The surface that the binder covered on the DUF4252 domain-containing protein of Velamenicoccus archaeovorus was a stretch of β-strands, flanked by helices and loops, with exposed hydrophobic side chains set among charged ones. The binder was a 64-residue minibinder. All structures and binding outcomes described here were predictions, with no measurement behind them.

Target sequence: MGVAAILVLTGCARQDDVTFARQVVTDMTRGRYAVRKLIDWPNFVAFEKSVGSEYNALPNAEEKQNYERSFIDSFKKGFREQKGSMKAFTGWRLFSRKDPDLRIVAADLAGGKIIFFVAVKSERGKRKIVELKLMQVLDAEKFKAYEEEMKK

Starting binder: MKVPVPETRASALLDEIFDYAIEHGLVDPDSAEVKAEKYMFLGPAADDTETTSERRERRLAARR

Structure prediction before any mutation:
Amino acid sequence: MGVAAILVLTGCARQDDVTFARQVVTDMTRGRYAVRKLIDWPNFVAFEKSVGSEYNALPNAEEKQNYERSFIDSFKKGFREQKGSMKAFTGWRLFSRKDPDLRIVAADLAGGKIIFFVAVKSERGKRKIVELKLMQVLDAEKFKAYEEEMKK
Amino acid sequence: MKVPVPETRASALLDEIFDYAIEHGLVDPDSAEVKAEKYMFLGPAADDTETTSERRERRLAARR
């Protein structure tokens, strides 16, 4: 079992989803406009805001592109103003693979008291982010036990 | 004004996770800390979003 082949075959699908989600969030917090191409804007939901609804209401491609850049700028600005750090996101892992084309990736914030969810859509070998969501857990250890059951 | 998230494949999957977690007392559906974190990412637009409880209640009412 070769190191590169094994990592590509056995971990790639889950690592690719997890690595993808982490990198997209990182790029958004840094305001990197190229990340626009990795977001499914027409269907995008961010923290219970239907971004896609606003995006779809715009009249033309130029307005849509301006909206995309404005969203990324605001994401960076908010993260910076709150003195955010990607180091605060820990335990990046696959949370749910129930649907072959739609994966839920999770990361821990605040020592596991807050879970940051990223929904990753795969279509024709391309990944895009379709949803971001937060959850506050009442007991990090009990929630981890639930999460382990979800993996079975 | 609160604009509901439409039912999508992603929202439905996350709704299943949240429903289970709420039903088993694992999560706080009305977390002030989550609300504060939303402001970090959305700014004032966070005021227009449903809470976890509001979305769940609306979904359940629609099934009645």

The binder's first helix lay across the target's L102, I104 and F117. The following loop paired its backbone with the target's Q136 and L138, and the second helix reached the target's F47, F75 and F79. Each mutant was made from the parent, meaning the best design so far, and compared with it.

The first mutant combined L26Y, F41W and L42M. Loop residue L26 had rested against the target's K142, F143 and Y146, while in the second helix F41 had met the target's F47, F75, F79 and F116, and L42 its F47 and K49. The mutant was predicted to bind less avidly than the parent. M42 kept the leucine's partners, but Y26 lost Y146 and W41 lost F116, so the larger rings may have fitted less well.

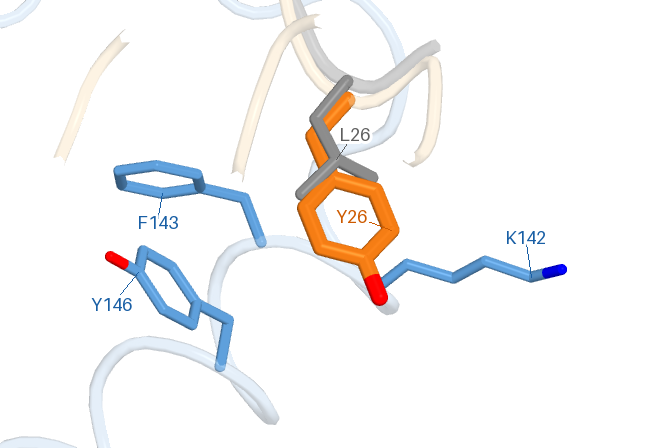
L26Y beside the target's K142, F143 and Y146, with the old side chain gray, the new one orange and target residues blue. Each close-up shows one of several predicted models, with close polar atoms joined by dashes; the text follows the consensus of the predictions, so the two can differ.

Next came V5L, I17L and K38L. V5 had touched the target's V45 and E48, I17 its F95 and Y146, and K38 had lain on its F47 while forming a salt bridge with E48. This sequence bound far more loosely in the model. L5 widened its contacts and L17 reached the target's M150, but L38 could not pair with E48. That lost charge pair was a plausible cause, though it was not isolated.

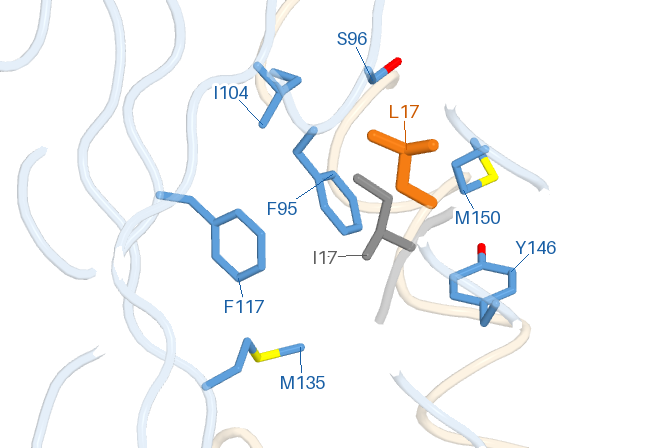
I17L with the target's F95, I104, F117, Y146 and M150.

L14V, E37Q and K38D were made together. L14, in the first helix, had sat against the target's I104, F117, E131 and K133, E37 had touched its I114, and K38 had paired with its E48. With these changes, predicted binding dropped sharply. The binder shifted, V14 lost I104 and F117, and Q37 had no lasting partner. Shortening the leucine and reversing the charge that complemented E48 probably both hurt.

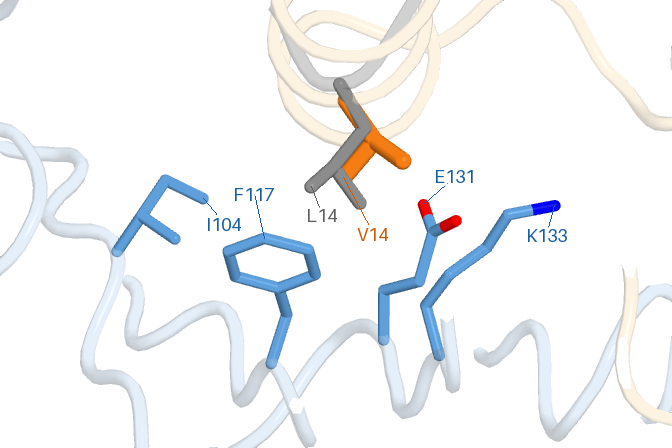
L14V with the target's I104, F117, E131 and K133.

V5A, L14I and L42F altered the residues that had met the target's V45 and E48, its I104 and F117, and its F47 and K49, respectively. Relative to the parent, they seemed to disfavor the modelled complex. The binder moved again: A5 lost its partners, I14 turned to the target's L102 and A119, and F42 met its A46, F47 and F71. Like valine, isoleucine at 14 missed I104 and F117, perhaps because these β-branched side chains lack leucine's shape.

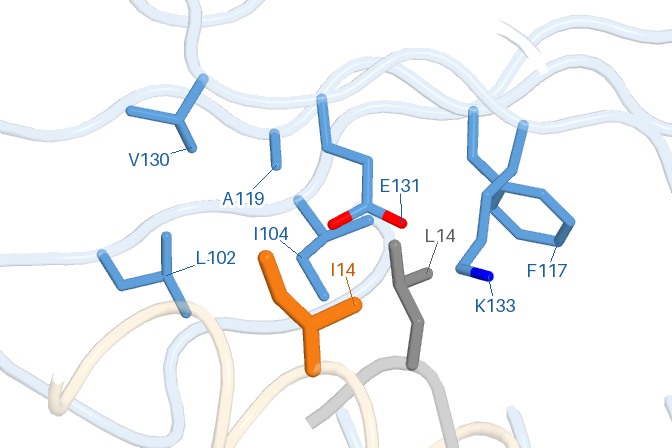
L14I among the target's L102, I104, F117, A119 and E131.

Another mutant carried F18Y, L26K and K38R. F18 had lain on the target's F117, K133 and M135, L26 against its K142, F143 and Y146, and K38 beside its F47 and E48. It was expected to bind far less avidly than the parent. Y18 lost F117, K26 lost both aromatic partners, and R38 hydrogen-bonded to the F47 backbone without keeping the salt bridge. Adding polar groups at two hydrophobic contacts was a likely cost.

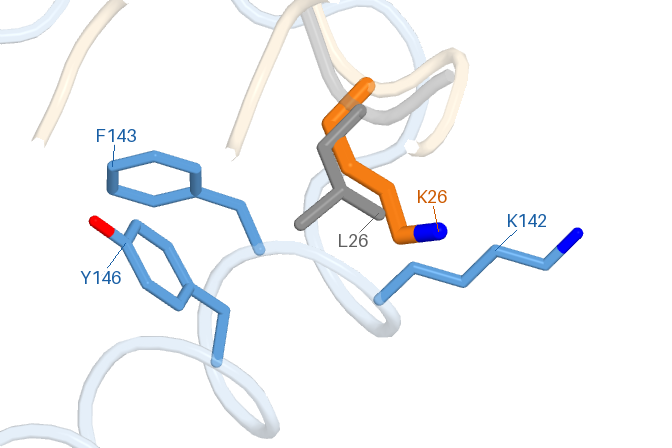
L26K near the target's K142, F143 and Y146.

R9P, early in the first helix, replaced an arginine that had formed a salt bridge with the target's D99 and touched its L102. The sequence bound with about the same computed tightness, and the parent was retained. P9 only grazed L102, suggesting that this salt bridge contributed little. Proline is also comparatively easy to accommodate at the start of a helix.

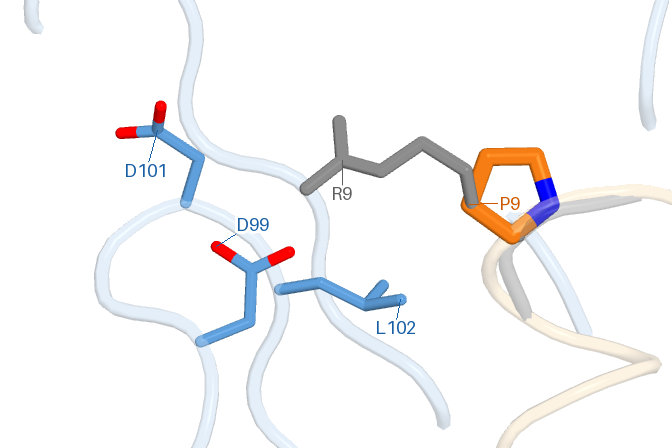
R9P near the target's D99, D101 and L102.

G25L put a side chain on a loop glycine that had only brushed the target's L138. Predicted binding went down. L25 gained little contact, while the binder's S11 lost a hydrogen bond to the target's E131 and L14 came away from its F117. Glycine may have allowed a backbone turn that leucine strained.

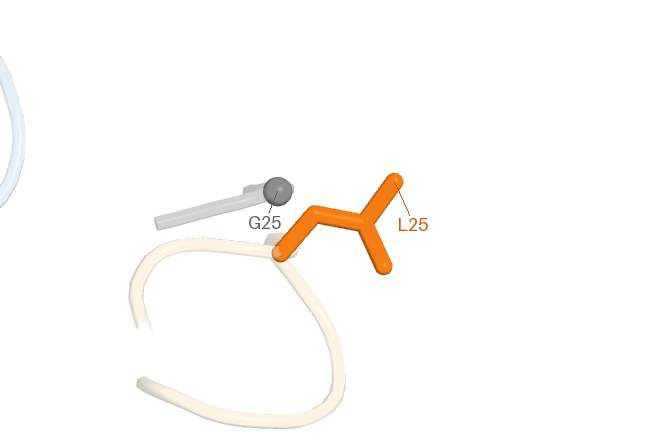
G25L, with no target residue near enough to be drawn.

E37W, in the second helix, replaced a glutamate that had leaned on the target's I114. Relative to the parent, it seemed to favor complex formation in the model, and this mutant became the new parent. W37 packed against the target's L109 and L134. A broad indole presumably covered this hydrophobic patch better than a carboxylate, which is costly to strip of water.

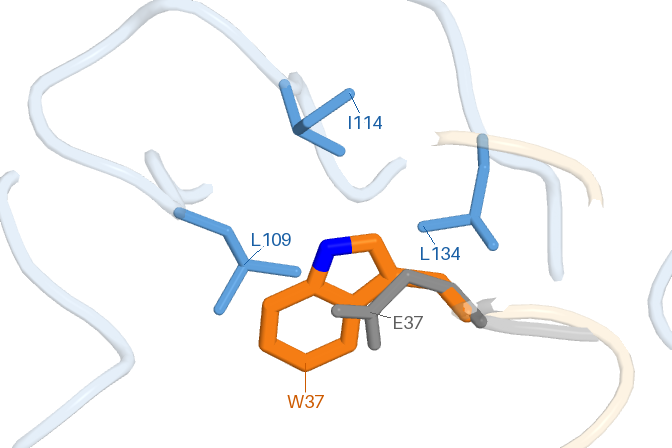
E37W with the target's L109, I114 and L134.

V27I, S31N and L42E were then added to that parent. V27 had touched the target's M135, Q136 and F143, S31 had hydrogen-bonded to its Q136, and L42 had rested on its F47 and K49. The mutant was predicted to bind far less avidly. I27 added the target's V137, but N31 lost the hydrogen bond, and the binder's V34 left the target's L134 and M135. E42 lost K49 and put a charge against F47, probably a further penalty.

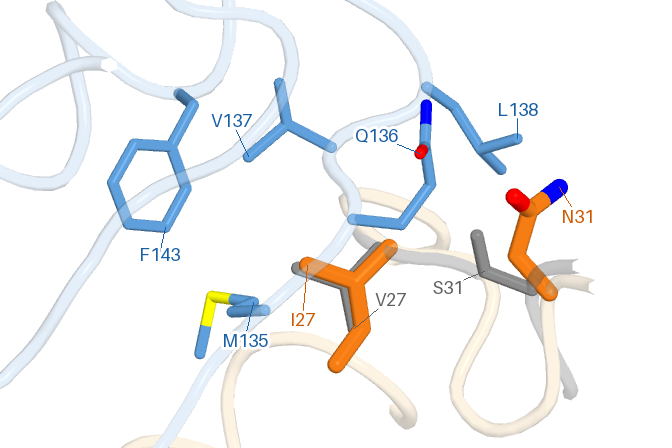
V27I and S31N along the target's M135, Q136, V137, L138 and F143.

E16T changed a first-helix residue that, in this parent, had only skimmed the target's Y146. The sequence bound with essentially unchanged predicted tightness and was not kept. T16 made the same marginal contact, consistent with a position at the edge of the interface.

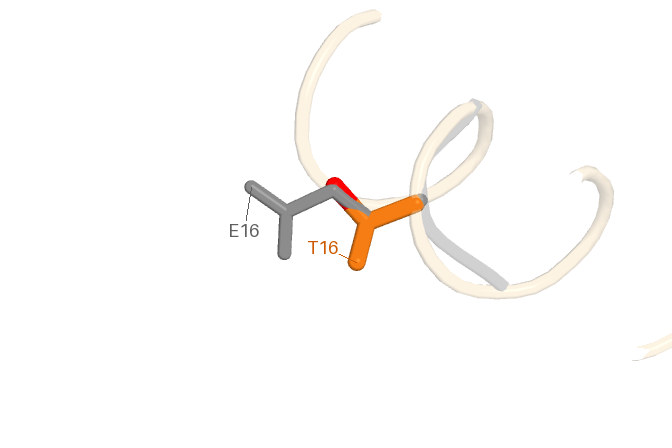
E16T, with no target residue within drawing range.

P6H, L14Q and D28S came together. P6 had grazed the target's S50, L14 had covered its I104 and F117, and D28 had paired its backbone with Q136 of the target. With these applied, computed binding fell steeply. H6 made only glancing contacts and S28 kept the backbone bond. Q14 hydrogen-bonded to the target's E131 but gave up the hydrophobic packing, probably a poor trade, and the binder's K38 lost its salt bridge.

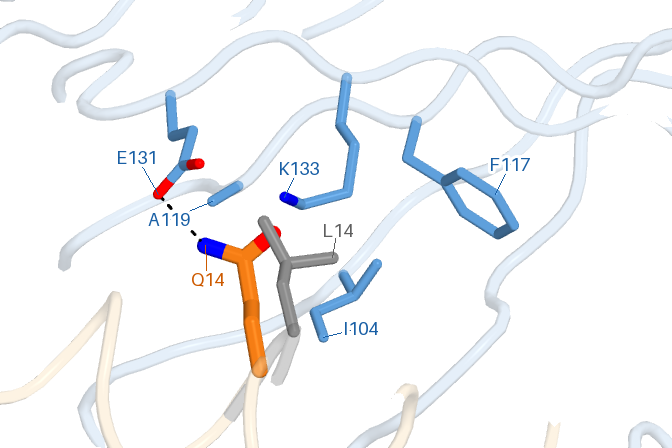
L14Q with the target's I104, F117, A119, E131 and K133.

V3I, A10P and L42I followed. V3 had scarcely reached the target's E48, A10 had touched its L102, and L42 its F47 and K49. The combination appeared to disfavor the predicted complex. I3 found no stable partner, P10 moved to the target's V130, and I42 exchanged K49 for the target's F71. The binder's V5 also lost its contacts, so proline may have redirected the N-terminal segment.

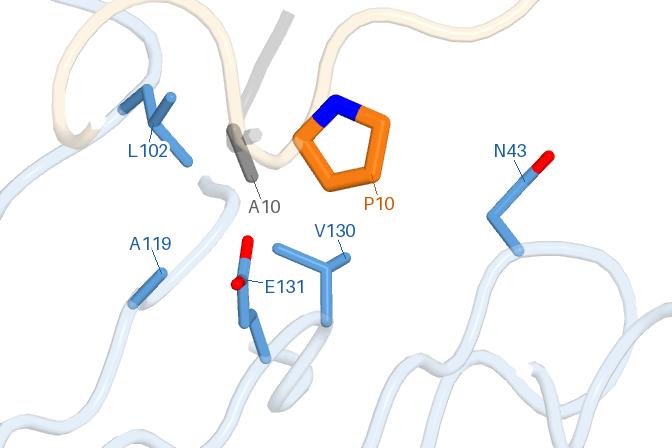
A10P near the target's L102, A119, V130 and E131.

L42T changed only the leucine lying on the target's F47 and K49. The mutant was expected to bind less avidly than the parent. T42 lost both partners and merely brushed the target's A46, suggesting that a short, polar side chain could not span the gap.

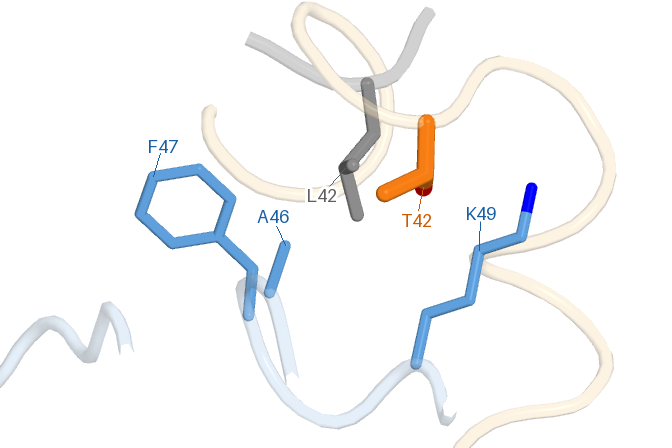
L42T beside the target's A46, F47 and K49.

L13R, A21G and M40A spanned two helices. L13 had touched the target's L102 and I104, A21 had grazed its M135, and M40 had met its G78, F79 and Q82. This sequence bound more tightly in the model and became the parent. R13 kept I104 and took over the salt bridge to the target's D99 from the binder's R9, while G21 made no persistent contact. A40 gave up F79, which the binder's W37 now reached. Arginine plausibly suited the border between hydrophobic strand and acidic loop, and alanine may have made room for tryptophan, but neither was tested alone.

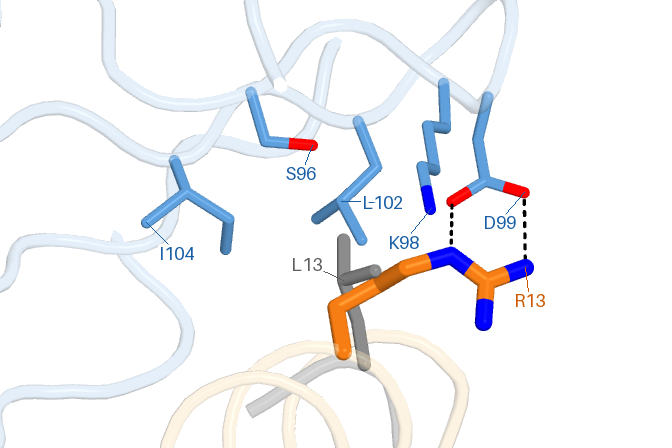
L13R with the target's K98, D99, L102 and I104.

S11N, D28R and T49I were made on this background. S11 had lightly touched the target's E131, D28 had lain along its Q136 and L138, and the binder's T49 had met the target's E48 and K49. Predicted binding went down. N11 gained a hydrogen bond to E131, and the other replacements kept their partners, so the local contacts did not explain the decline. Elsewhere, the binder's V34 lost the target's M135 and W37 lost its L134.

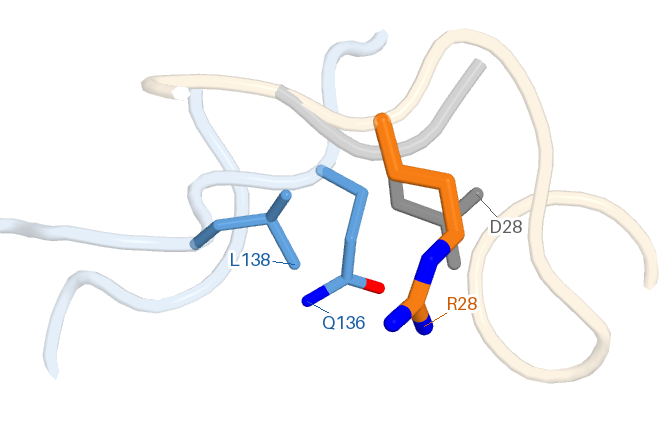
D28R beside the target's Q136 and L138.

R13I, D28Q and K38R replaced the residues that had paired with the target's D99, Q136 and E48, respectively. Relative to the parent, they seemed to disfavor the computed complex. Q28 kept the backbone bond and R38 the salt bridge. I13 touched the target's L102 and I104 but left D99 to the binder's R9. This fitted a preference for arginine at 13 without establishing it.

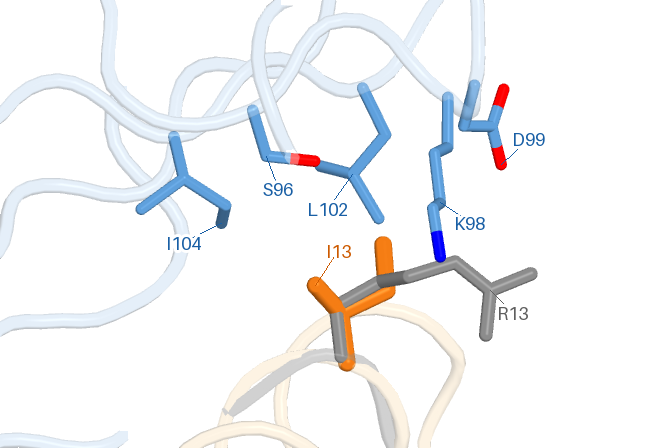
R13I with the target's K98, D99, L102 and I104.

V3S, V34M and T49W were also combined. V3 had brushed the target's S50, V34 had packed against its I114, L134, M135 and Q136, and T49 against its E48 and K49. The mutant was predicted to bind about as well as the parent, which was retained. S3 had no regular partner, M34 kept all but I114, and W49 traded E48 for S50. These positions appeared tolerant, although opposing effects could have cancelled.

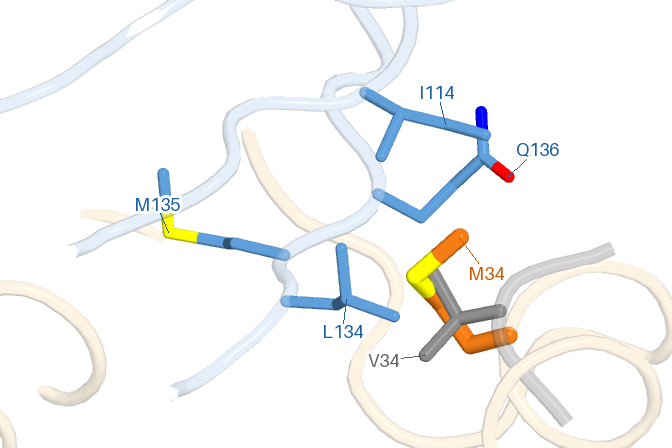
V34M with the target's I114, L134, M135 and Q136.

The best design overall carried L13R, A21G, E37W and M40A. It had a confidently modelled interface and was predicted to bind far better than the starting binder.

Final binder: MKVPVPETRASARLDEIFDYGIEHGLVDPDSAEVKAWKYAFLGPAADDTETTSERRERRLAARR

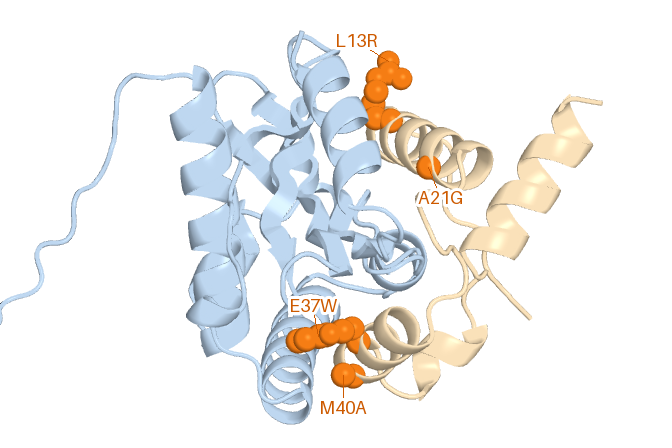
The final complex, with the target pale blue, the binder pale orange and the side chains that differ from the start as orange spheres.

The predictions favored a binder that covered this target's hydrophobic patches with well-fitted side chains. The clearest preferences, each from a single change, were tryptophan over glutamate at binder position 37, near the target's L134, leucine over threonine at 42, against its F47 and K49, and glycine over leucine at 25. Combined changes supported keeping the binder's L14, I17 and F18 around the target's F117, L26 and V27 against its F143, and F41 among its F47, F75 and F79.

Among polar contacts, the favored design paired the binder's K38 with the target's E48 and R13 with its D99, the arginine having arrived with G21 and A40. It also kept the loop's backbone bonds to the target's Q136 and L138, and the binder's S31 hydrogen bond to Q136. Binder positions 9 and 16 tolerated the substitutions tried. The predictions argued against β-branched or polar residues at 14, polar groups at 18, 26 or 42, and loss of the positive charge at 38, though most of those warnings came from mutants with several changes.